Client: The target is a DUF3006 domain-containing protein from Oscillospiraceae: MRQLIVDRFDGKYAICEDKEQKYFAIETSELPSGVGEGSVLTITSEGELLLDEAETQARRERIAAKQRRAFRQ

The starting binder is a nanobody, numbered sequentially along its chain: QVQLQESGGGLVQPGGSLRLSCAASGFTISKWTLGWFRQAPGKEREFVAASNWRRGTTNYADSVKGRFTISTDNAKNTVYLQMNSLNSGDTAVYYCAAGPSYFVFSSSPDAYDYWGQGTQVTVSS

In silico complex, binder last:
Amino acid sequence: MRQLIVDRFDGKYAICEDKEQKYFAIETSELPSGVGEGSVLTITSEGELLLDEAETQARRERIAAKQRRAFRQ
Amino acid sequence: QVQLQESGGGLVQPGGSLRLSCAASGFTISKWTLGWFRQAPGKEREFVAASNWRRGTTNYADSVKGRFTISTDNAKNTVYLQMNSLNSGDTAVYYCAAGPSYFVFSSSPDAYDYWGQGTQVTVSS
């Protein structure tokens, strides 16, 4: 099972990064509903592309906490 | 259980032809990007050809364009590589691979999750 993070959108493509900092382009029409920048996606052993909502939310909360500290410094 | 099994390799004279087969089990090839890679002794695994049925596209390495043709038979769940006009530079172990069809770029081994065991192709003078 592989995990990707949506880094940004570029036209009709979502540019995604894996844990080894390798980049993959996926057409936005292929994405599950609710995917945005910072979404965590899981590729199942059967090749399905799923939004990991729990990890997406946890990651967003971690980033928001780090940004608040950096902004106040 | 997902498996890919290559066959059809062998010894062939320069200028000759071979057809490689890759039978898939445990998944339906029509939902995947199918690729062929090869590796000569002492060299890195290199891209040969890929077919993305969802986009209707095929891609070939420059070194094989016009000589090799990738094709599929969905009823047999099998992908093929027709290799014509073979030369000594084509000597390698050939690998079949399958990866998610939603990846745009198919020439990187990192885009593929499943790999066969390989079949030897030897082009002798």

Consultant: Every structure and effect on binding described here comes from computation, not measurement.

Client: The first mutant changes binder Arg54 to Asp and Asp110 to Asn. Arg54, in CDR2, forms a salt bridge with target Glu30, while Asp110, in CDR3, forms one with target Lys22 and touches the target's Arg2 and Phe24. What happens?

Consultant: Computed binding goes down. Asn110 keeps the Phe24 contact and a backbone hydrogen bond to Arg2, but both salt bridges vanish. Lost charge pairing is the likely cost, though neither mutation is isolated.

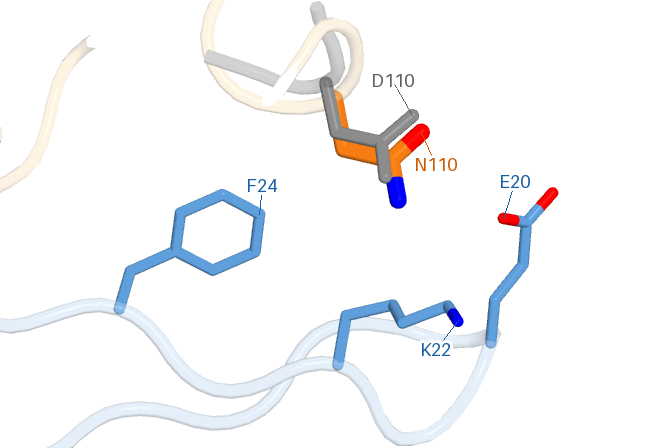
Binder Asp110 to Asn, with the old side chain gray, the new one orange, and target Glu20, Lys22 and Phe24 blue. Dashes in these pictures mark polar contacts in a single prediction; only those that persist from model to model count as bonds in the text.

Client: Back on the starting design, what about Arg55 to Ser, Phe103 to Tyr and Tyr114 to Arg? Arg55 pairs with target Glu27, Phe103 nestles among target Arg2, Leu4, Phe24, Ile26 and Ile43, and Tyr114 hydrogen-bonds to the backbone of target Ser45.

Consultant: The predicted effect is strongly negative, and the binder cannot be placed reliably. A hydroxyl may suit the largely hydrophobic surroundings of position 103 poorly, but the other mutations could matter as much.

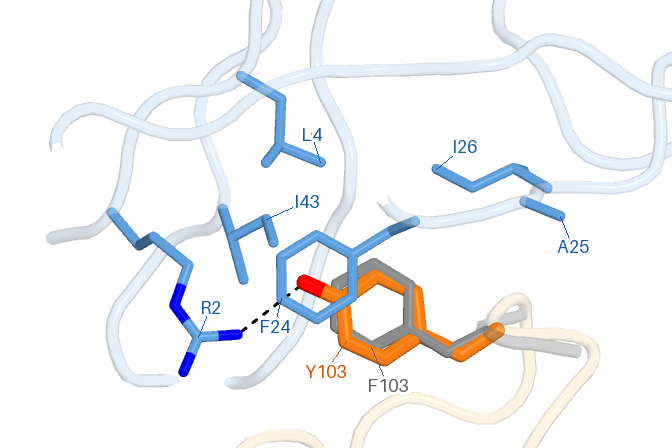
Binder Phe103 to Tyr, among target Arg2, Leu4, Phe24, Ile26 and Ile43.

Client: And Arg55 to Asn with Phe103 to Met, altering that same salt bridge and hydrophobic contact?

Consultant: This pair is predicted to be very damaging, with no dependable binding arrangement. Asparagine lacks the charge and methionine the flat ring, and either loss might be responsible.

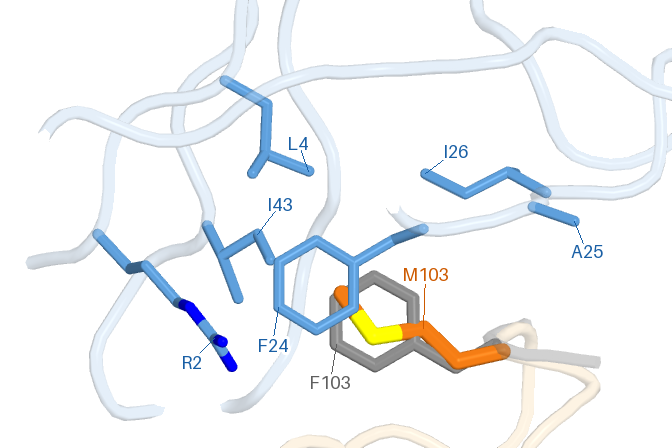
Binder Phe103 to Met, beside target Leu4, Phe24, Ile26 and Ile43.

Client: Ser106 in CDR3 has no lasting contact with the target. How does Ser106 to Asn fare?

Consultant: Computed binding goes up, making this the best design so far. Asn106 finds no regular partner either, so the contacts do not explain the gain.

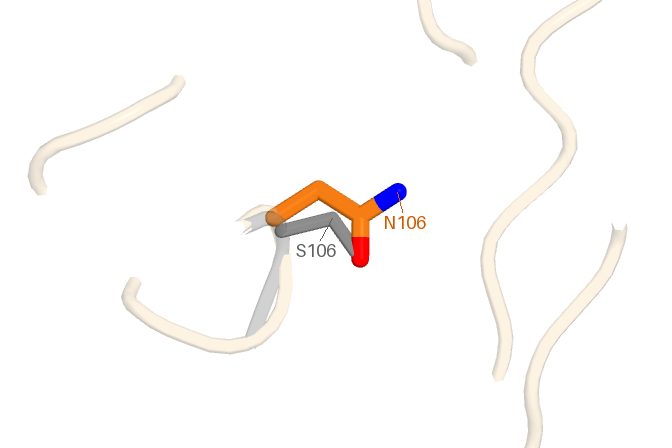
Binder Ser106 to Asn, with no target residue near enough to draw.

Client: Keeping Asn106, suppose we change Pro100 to Arg and Asp110 to Glu. Pro100 rests against target Ile43, and Asp110 pairs with target Lys22.

Consultant: The modelled interface deteriorates sharply, leaving the binder's position uncertain. Replacing a rigid proline may reshape CDR3, or the longer acid may fit poorly despite keeping its charge.

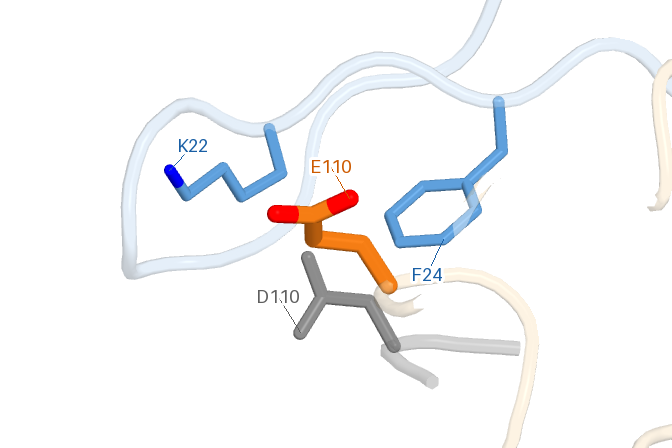
Binder Asp110 to Glu, near target Lys22 and Phe24.

Client: What of Leu34 to Met in CDR1 with Trp53 to Gln in CDR2? Neither original residue consistently touches the target.

Consultant: Together they are predicted to be advantageous, and both join Asn106 in the best design so far. The replacements make no persistent contact either, so the effect may be indirect and cannot be assigned to one of them.

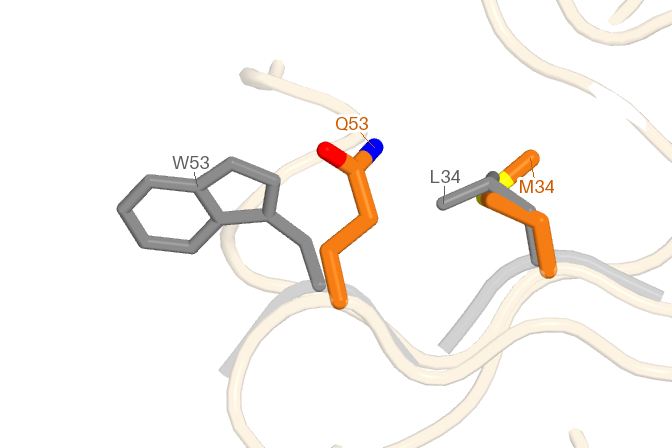
Binder Leu34 to Met and Trp53 to Gln, with no target residue close enough to show.

Client: How about Phe103 to Asp alone, replacing the ring that lies among target Leu4, Phe24, Ile26 and Ile43?

Consultant: Computed binding falls steeply. Asp103 touches Phe24 and hydrogen-bonds to the backbone of target Ala25, but its remaining packing disappears, and binder Tyr102 and Asp110 also lose contacts. A small charged group probably cannot replace a large ring on this oily patch.

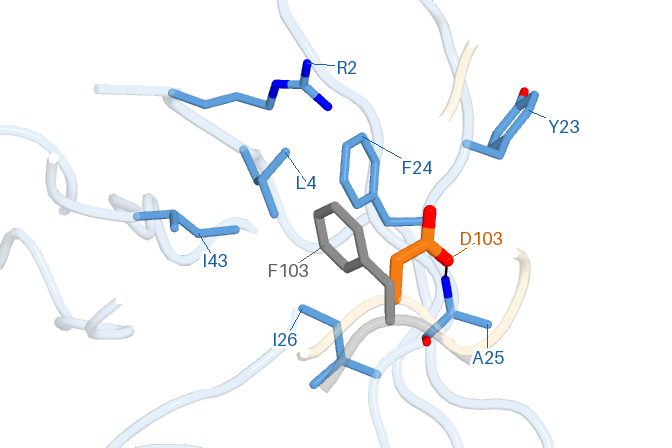
Binder Phe103 to Asp, with target Leu4, Phe24, Ala25, Ile26 and Ile43.

Client: Next door, Val104 touches target Tyr13, Ala25 and Ile26, and shares a backbone hydrogen bond with Ala25. What does Val104 to Gln do?

Consultant: It is predicted to destabilize the complex. The backbone bond survives, but the Ile26 contact goes, as do binder Phe105's packing against Ala25 and binder Arg55's salt bridge to target Glu27. A compact nonpolar side chain seems to seat this stretch better.

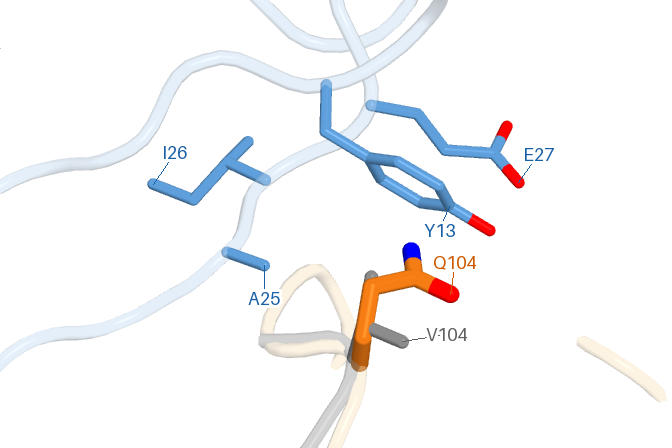
Binder Val104 to Gln, beside target Tyr13, Ala25, Ile26 and Glu27.

Client: Tyr102 lies against target Ile26, Glu30, Ile43, Gly47 and Leu49, hydrogen-bonding to the Gly47 backbone. What follows from Tyr102 to Met?

Consultant: The modelled interface improves, and Met102 is carried forward. It keeps the hydrophobic partners Ile26, Ile43 and Leu49, while binder Trp32 gains contact with target Ser45. The hydrogen bond is apparently dispensable, perhaps because flexible methionine fits the nonpolar surface well.

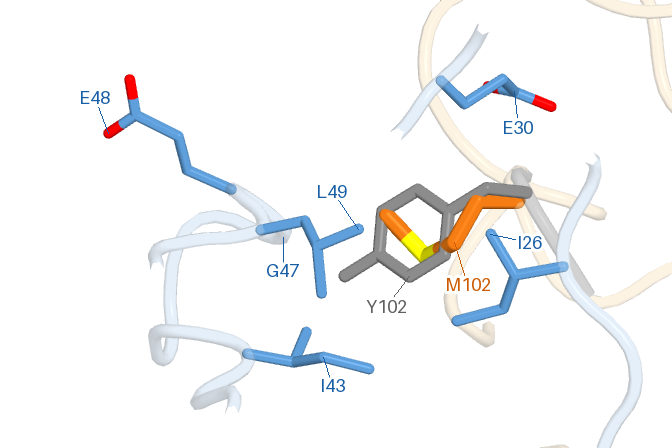
Binder Tyr102 to Met, among target Ile26, Glu30, Ile43, Gly47 and Leu49.

Client: Now take Arg55 to Ala, Tyr112 to Gly and Tyr114 to Trp. Arg55 here pairs with target Glu27 and Glu30, while the tyrosines only graze target Arg2 and Ser45, respectively.

Consultant: The predicted effect is heavily negative, and no trustworthy complex emerges. Removing the positive charge could be the cause, or the tyrosines may support the loop's shape.

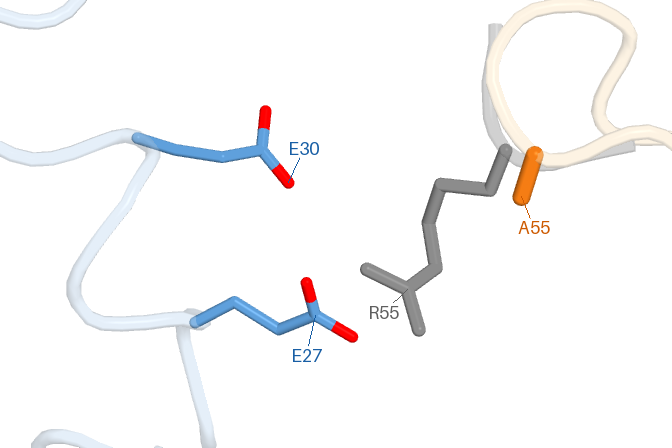
Binder Arg55 to Ala, overlaid on the earlier design's pose, with target Glu27 and Glu30.

Client: What if we change Met102 to Gly, where methionine meets target Ile26, Ile43 and Leu49?

Consultant: Computed binding drops a long way, and the binding geometry becomes unclear. Glycine offers no side chain to cover those residues and may also make CDR3 too flexible.

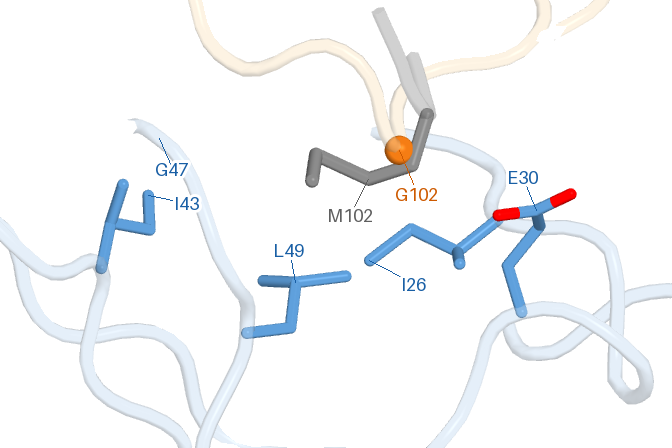
Binder Met102 to Gly, near target Ile26, Ile43 and Leu49.

Client: And Tyr112 to Ser with Tyr114 to Val, leaving Arg55 intact? Those rings just brush target Arg2 and Ser45.

Consultant: This mutant is predicted to destabilize the complex severely, with no clear placement of the binder. Such faint contacts do not account for that. One or both tyrosines may brace CDR3 from within the nanobody.

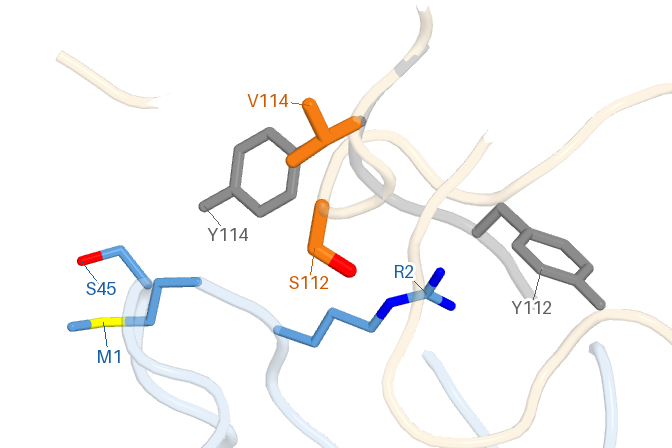
Binder Tyr112 to Ser and Tyr114 to Val, superimposed on the earlier design's pose, with target Met1, Arg2 and Ser45.

Client: Ser107 has no regular partner on the target. What about Ser107 to Asp?

Consultant: It is predicted to be tolerated, with essentially no change, and is not adopted here. Asp107 also lacks a partner, which probably leaves its charge little to do.

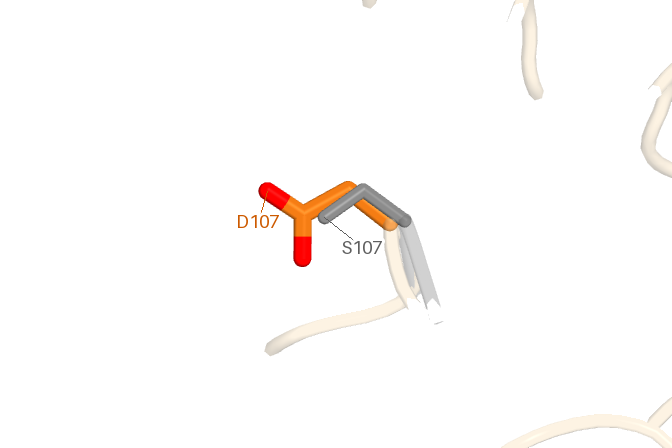
Binder Ser107 to Asp, with no target residue within drawing range.

Client: How does Met102 to Leu compare, at the contact with target Ile26, Ile43 and Leu49?

Consultant: Computed binding stays about level, so methionine remains. Leucine trades target Ile26 for Glu30, while binder Trp32 and Arg55 lose some contacts. Its similar hydrophobic bulk seems sufficient.

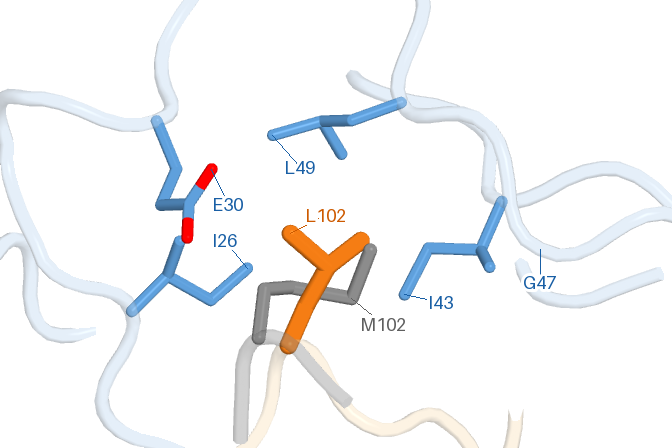
Binder Met102 to Leu, with target Ile26, Glu30, Ile43 and Leu49.

Client: Consider Lys31 to Gly, Trp32 to Tyr and Met102 to Phe. In CDR1, Lys31 has no stable contact and Trp32 lies across target Ser45, Glu46 and Gly47. Met102 covers its hydrophobic patch.

Consultant: The modelled interface deteriorates. Phe102 retains methionine's partners and adds target Glu30, and Gly31 stays unengaged, but Tyr32 exchanges broad packing for a hydrogen bond to the Glu46 backbone. The smaller ring at 32 is a plausible cause, though it is not isolated.

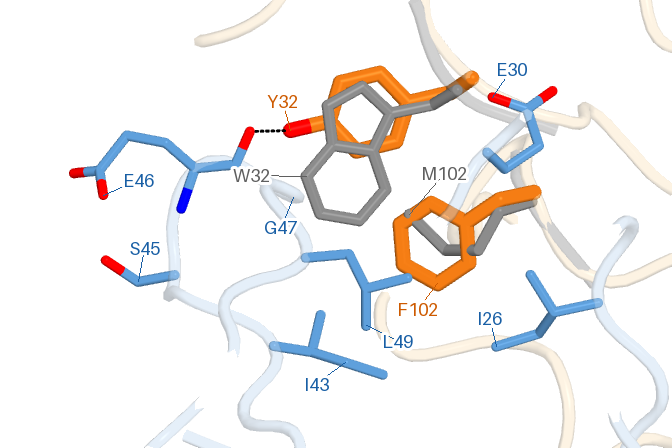
Binder Met102 to Phe and Trp32 to Tyr, near target Ile26, Ile43, Ser45, Glu46, Gly47 and Leu49.

Client: What about Met102 to Tyr, Asn106 to Thr and Ser107 to Asp? Of these, only Met102 steadily touches the target, at Ile26, Ile43 and Leu49.

Consultant: The predicted effect is positive, and all three enter the best design so far. Tyr102 meets target Ile26, Glu30, Glu48 and Leu49. Binder Phe105 gains target Tyr13, although binder Arg55 loses its bridge to target Glu27. Since methionine previously outperforms tyrosine and Asp107 alone is neutral, Thr106 or the combination may be responsible.

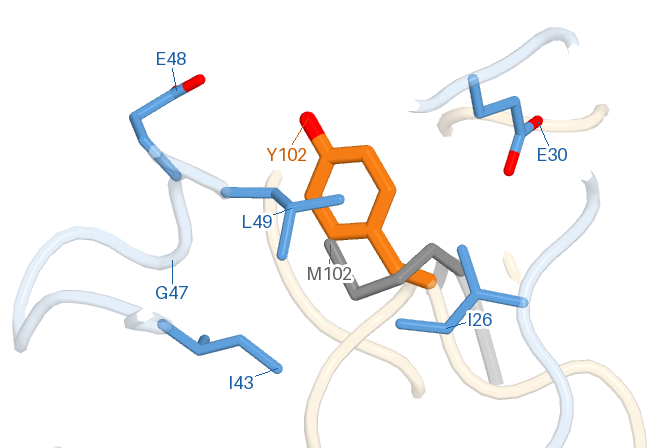
Binder Met102 to Tyr, among target Ile26, Glu30, Glu48 and Leu49.

Client: And Tyr102 to Lys, replacing that ring against target Ile26, Glu30, Glu48 and Leu49?

Consultant: It is predicted to be highly damaging. Lysine keeps only Leu49 and forms no salt bridge with either glutamate, while binder Trp32 loses target Gly47. The site appears to need nonpolar bulk despite its acidic neighbours.

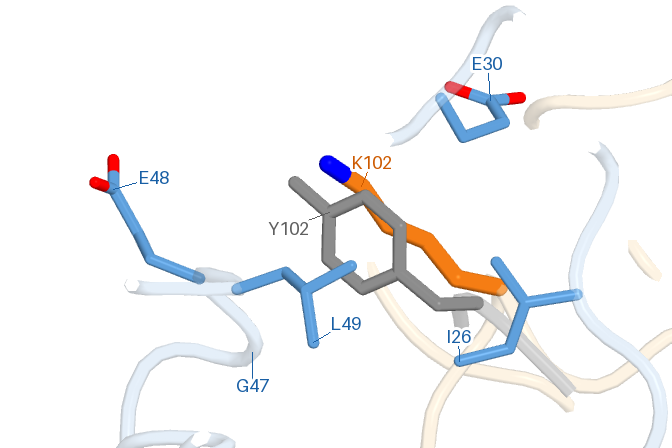
Binder Tyr102 to Lys, beside target Ile26, Glu30, Gly47, Glu48 and Leu49.

Client: Which design comes out best overall?

Consultant: It carries Leu34 to Met, Trp53 to Gln, Ser106 to Thr and Ser107 to Asp. Its computed binding is far above the starting design's, although none of these positions makes a lasting target contact. Its sequence is: QVQLQESGGGLVQPGGSLRLSCAASGFTISKWTMGWFRQAPGKEREFVAASNQRRGTTNYADSVKGRFTISTDNAKNTVYLQMNSLNSGDTAVYYCAAGPSYFVFTDSPDAYDYWGQGTQVTVSS

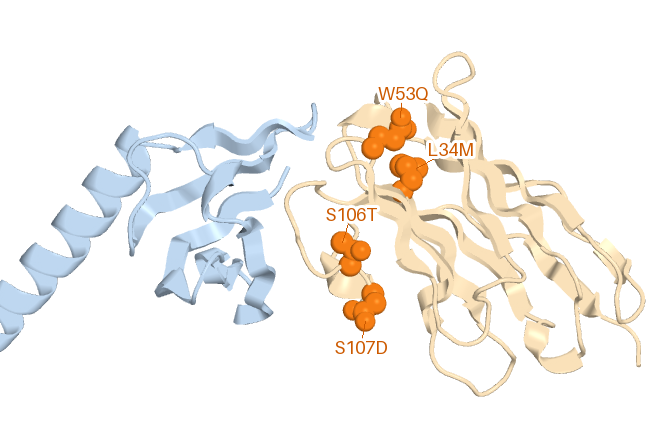
The whole final complex, with the target pale blue, the binder pale orange and side chains that differ from the start as orange spheres.

Client: So what does this target want from a binder?

Consultant: The predictions favor a hydrophobic CDR3 centre. Phe103 covers target Leu4, Phe24, Ile26 and Ile43. Compact Val104 pairs with the backbone of target Ala25 and, with binder Phe105, meets target Tyr13. Position 102 needs a sizeable uncharged side chain, such as tyrosine, methionine or leucine, against target Leu49. Binder Pro100 adds packing against target Ile43, and Trp32 spans target Ser45 to Gly47.

Around that centre, the models favor complementary charges: binder Arg54 and Arg55 with target Glu30, binder Lys31 with target Glu48, and binder Asp110 and Asp113 with target Lys22 and Arg2, respectively.

They argue against aspartate at 103, glycine or lysine at 102, and glutamine at 104. With less certainty, because those mutations come in groups, they also discourage removing the salt bridges, shrinking Trp32, or replacing Pro100 or the Tyr112 and Tyr114 pair. Further predicted gains seem most likely at loop positions outside the direct contacts, with the hydrophobic centre preserved.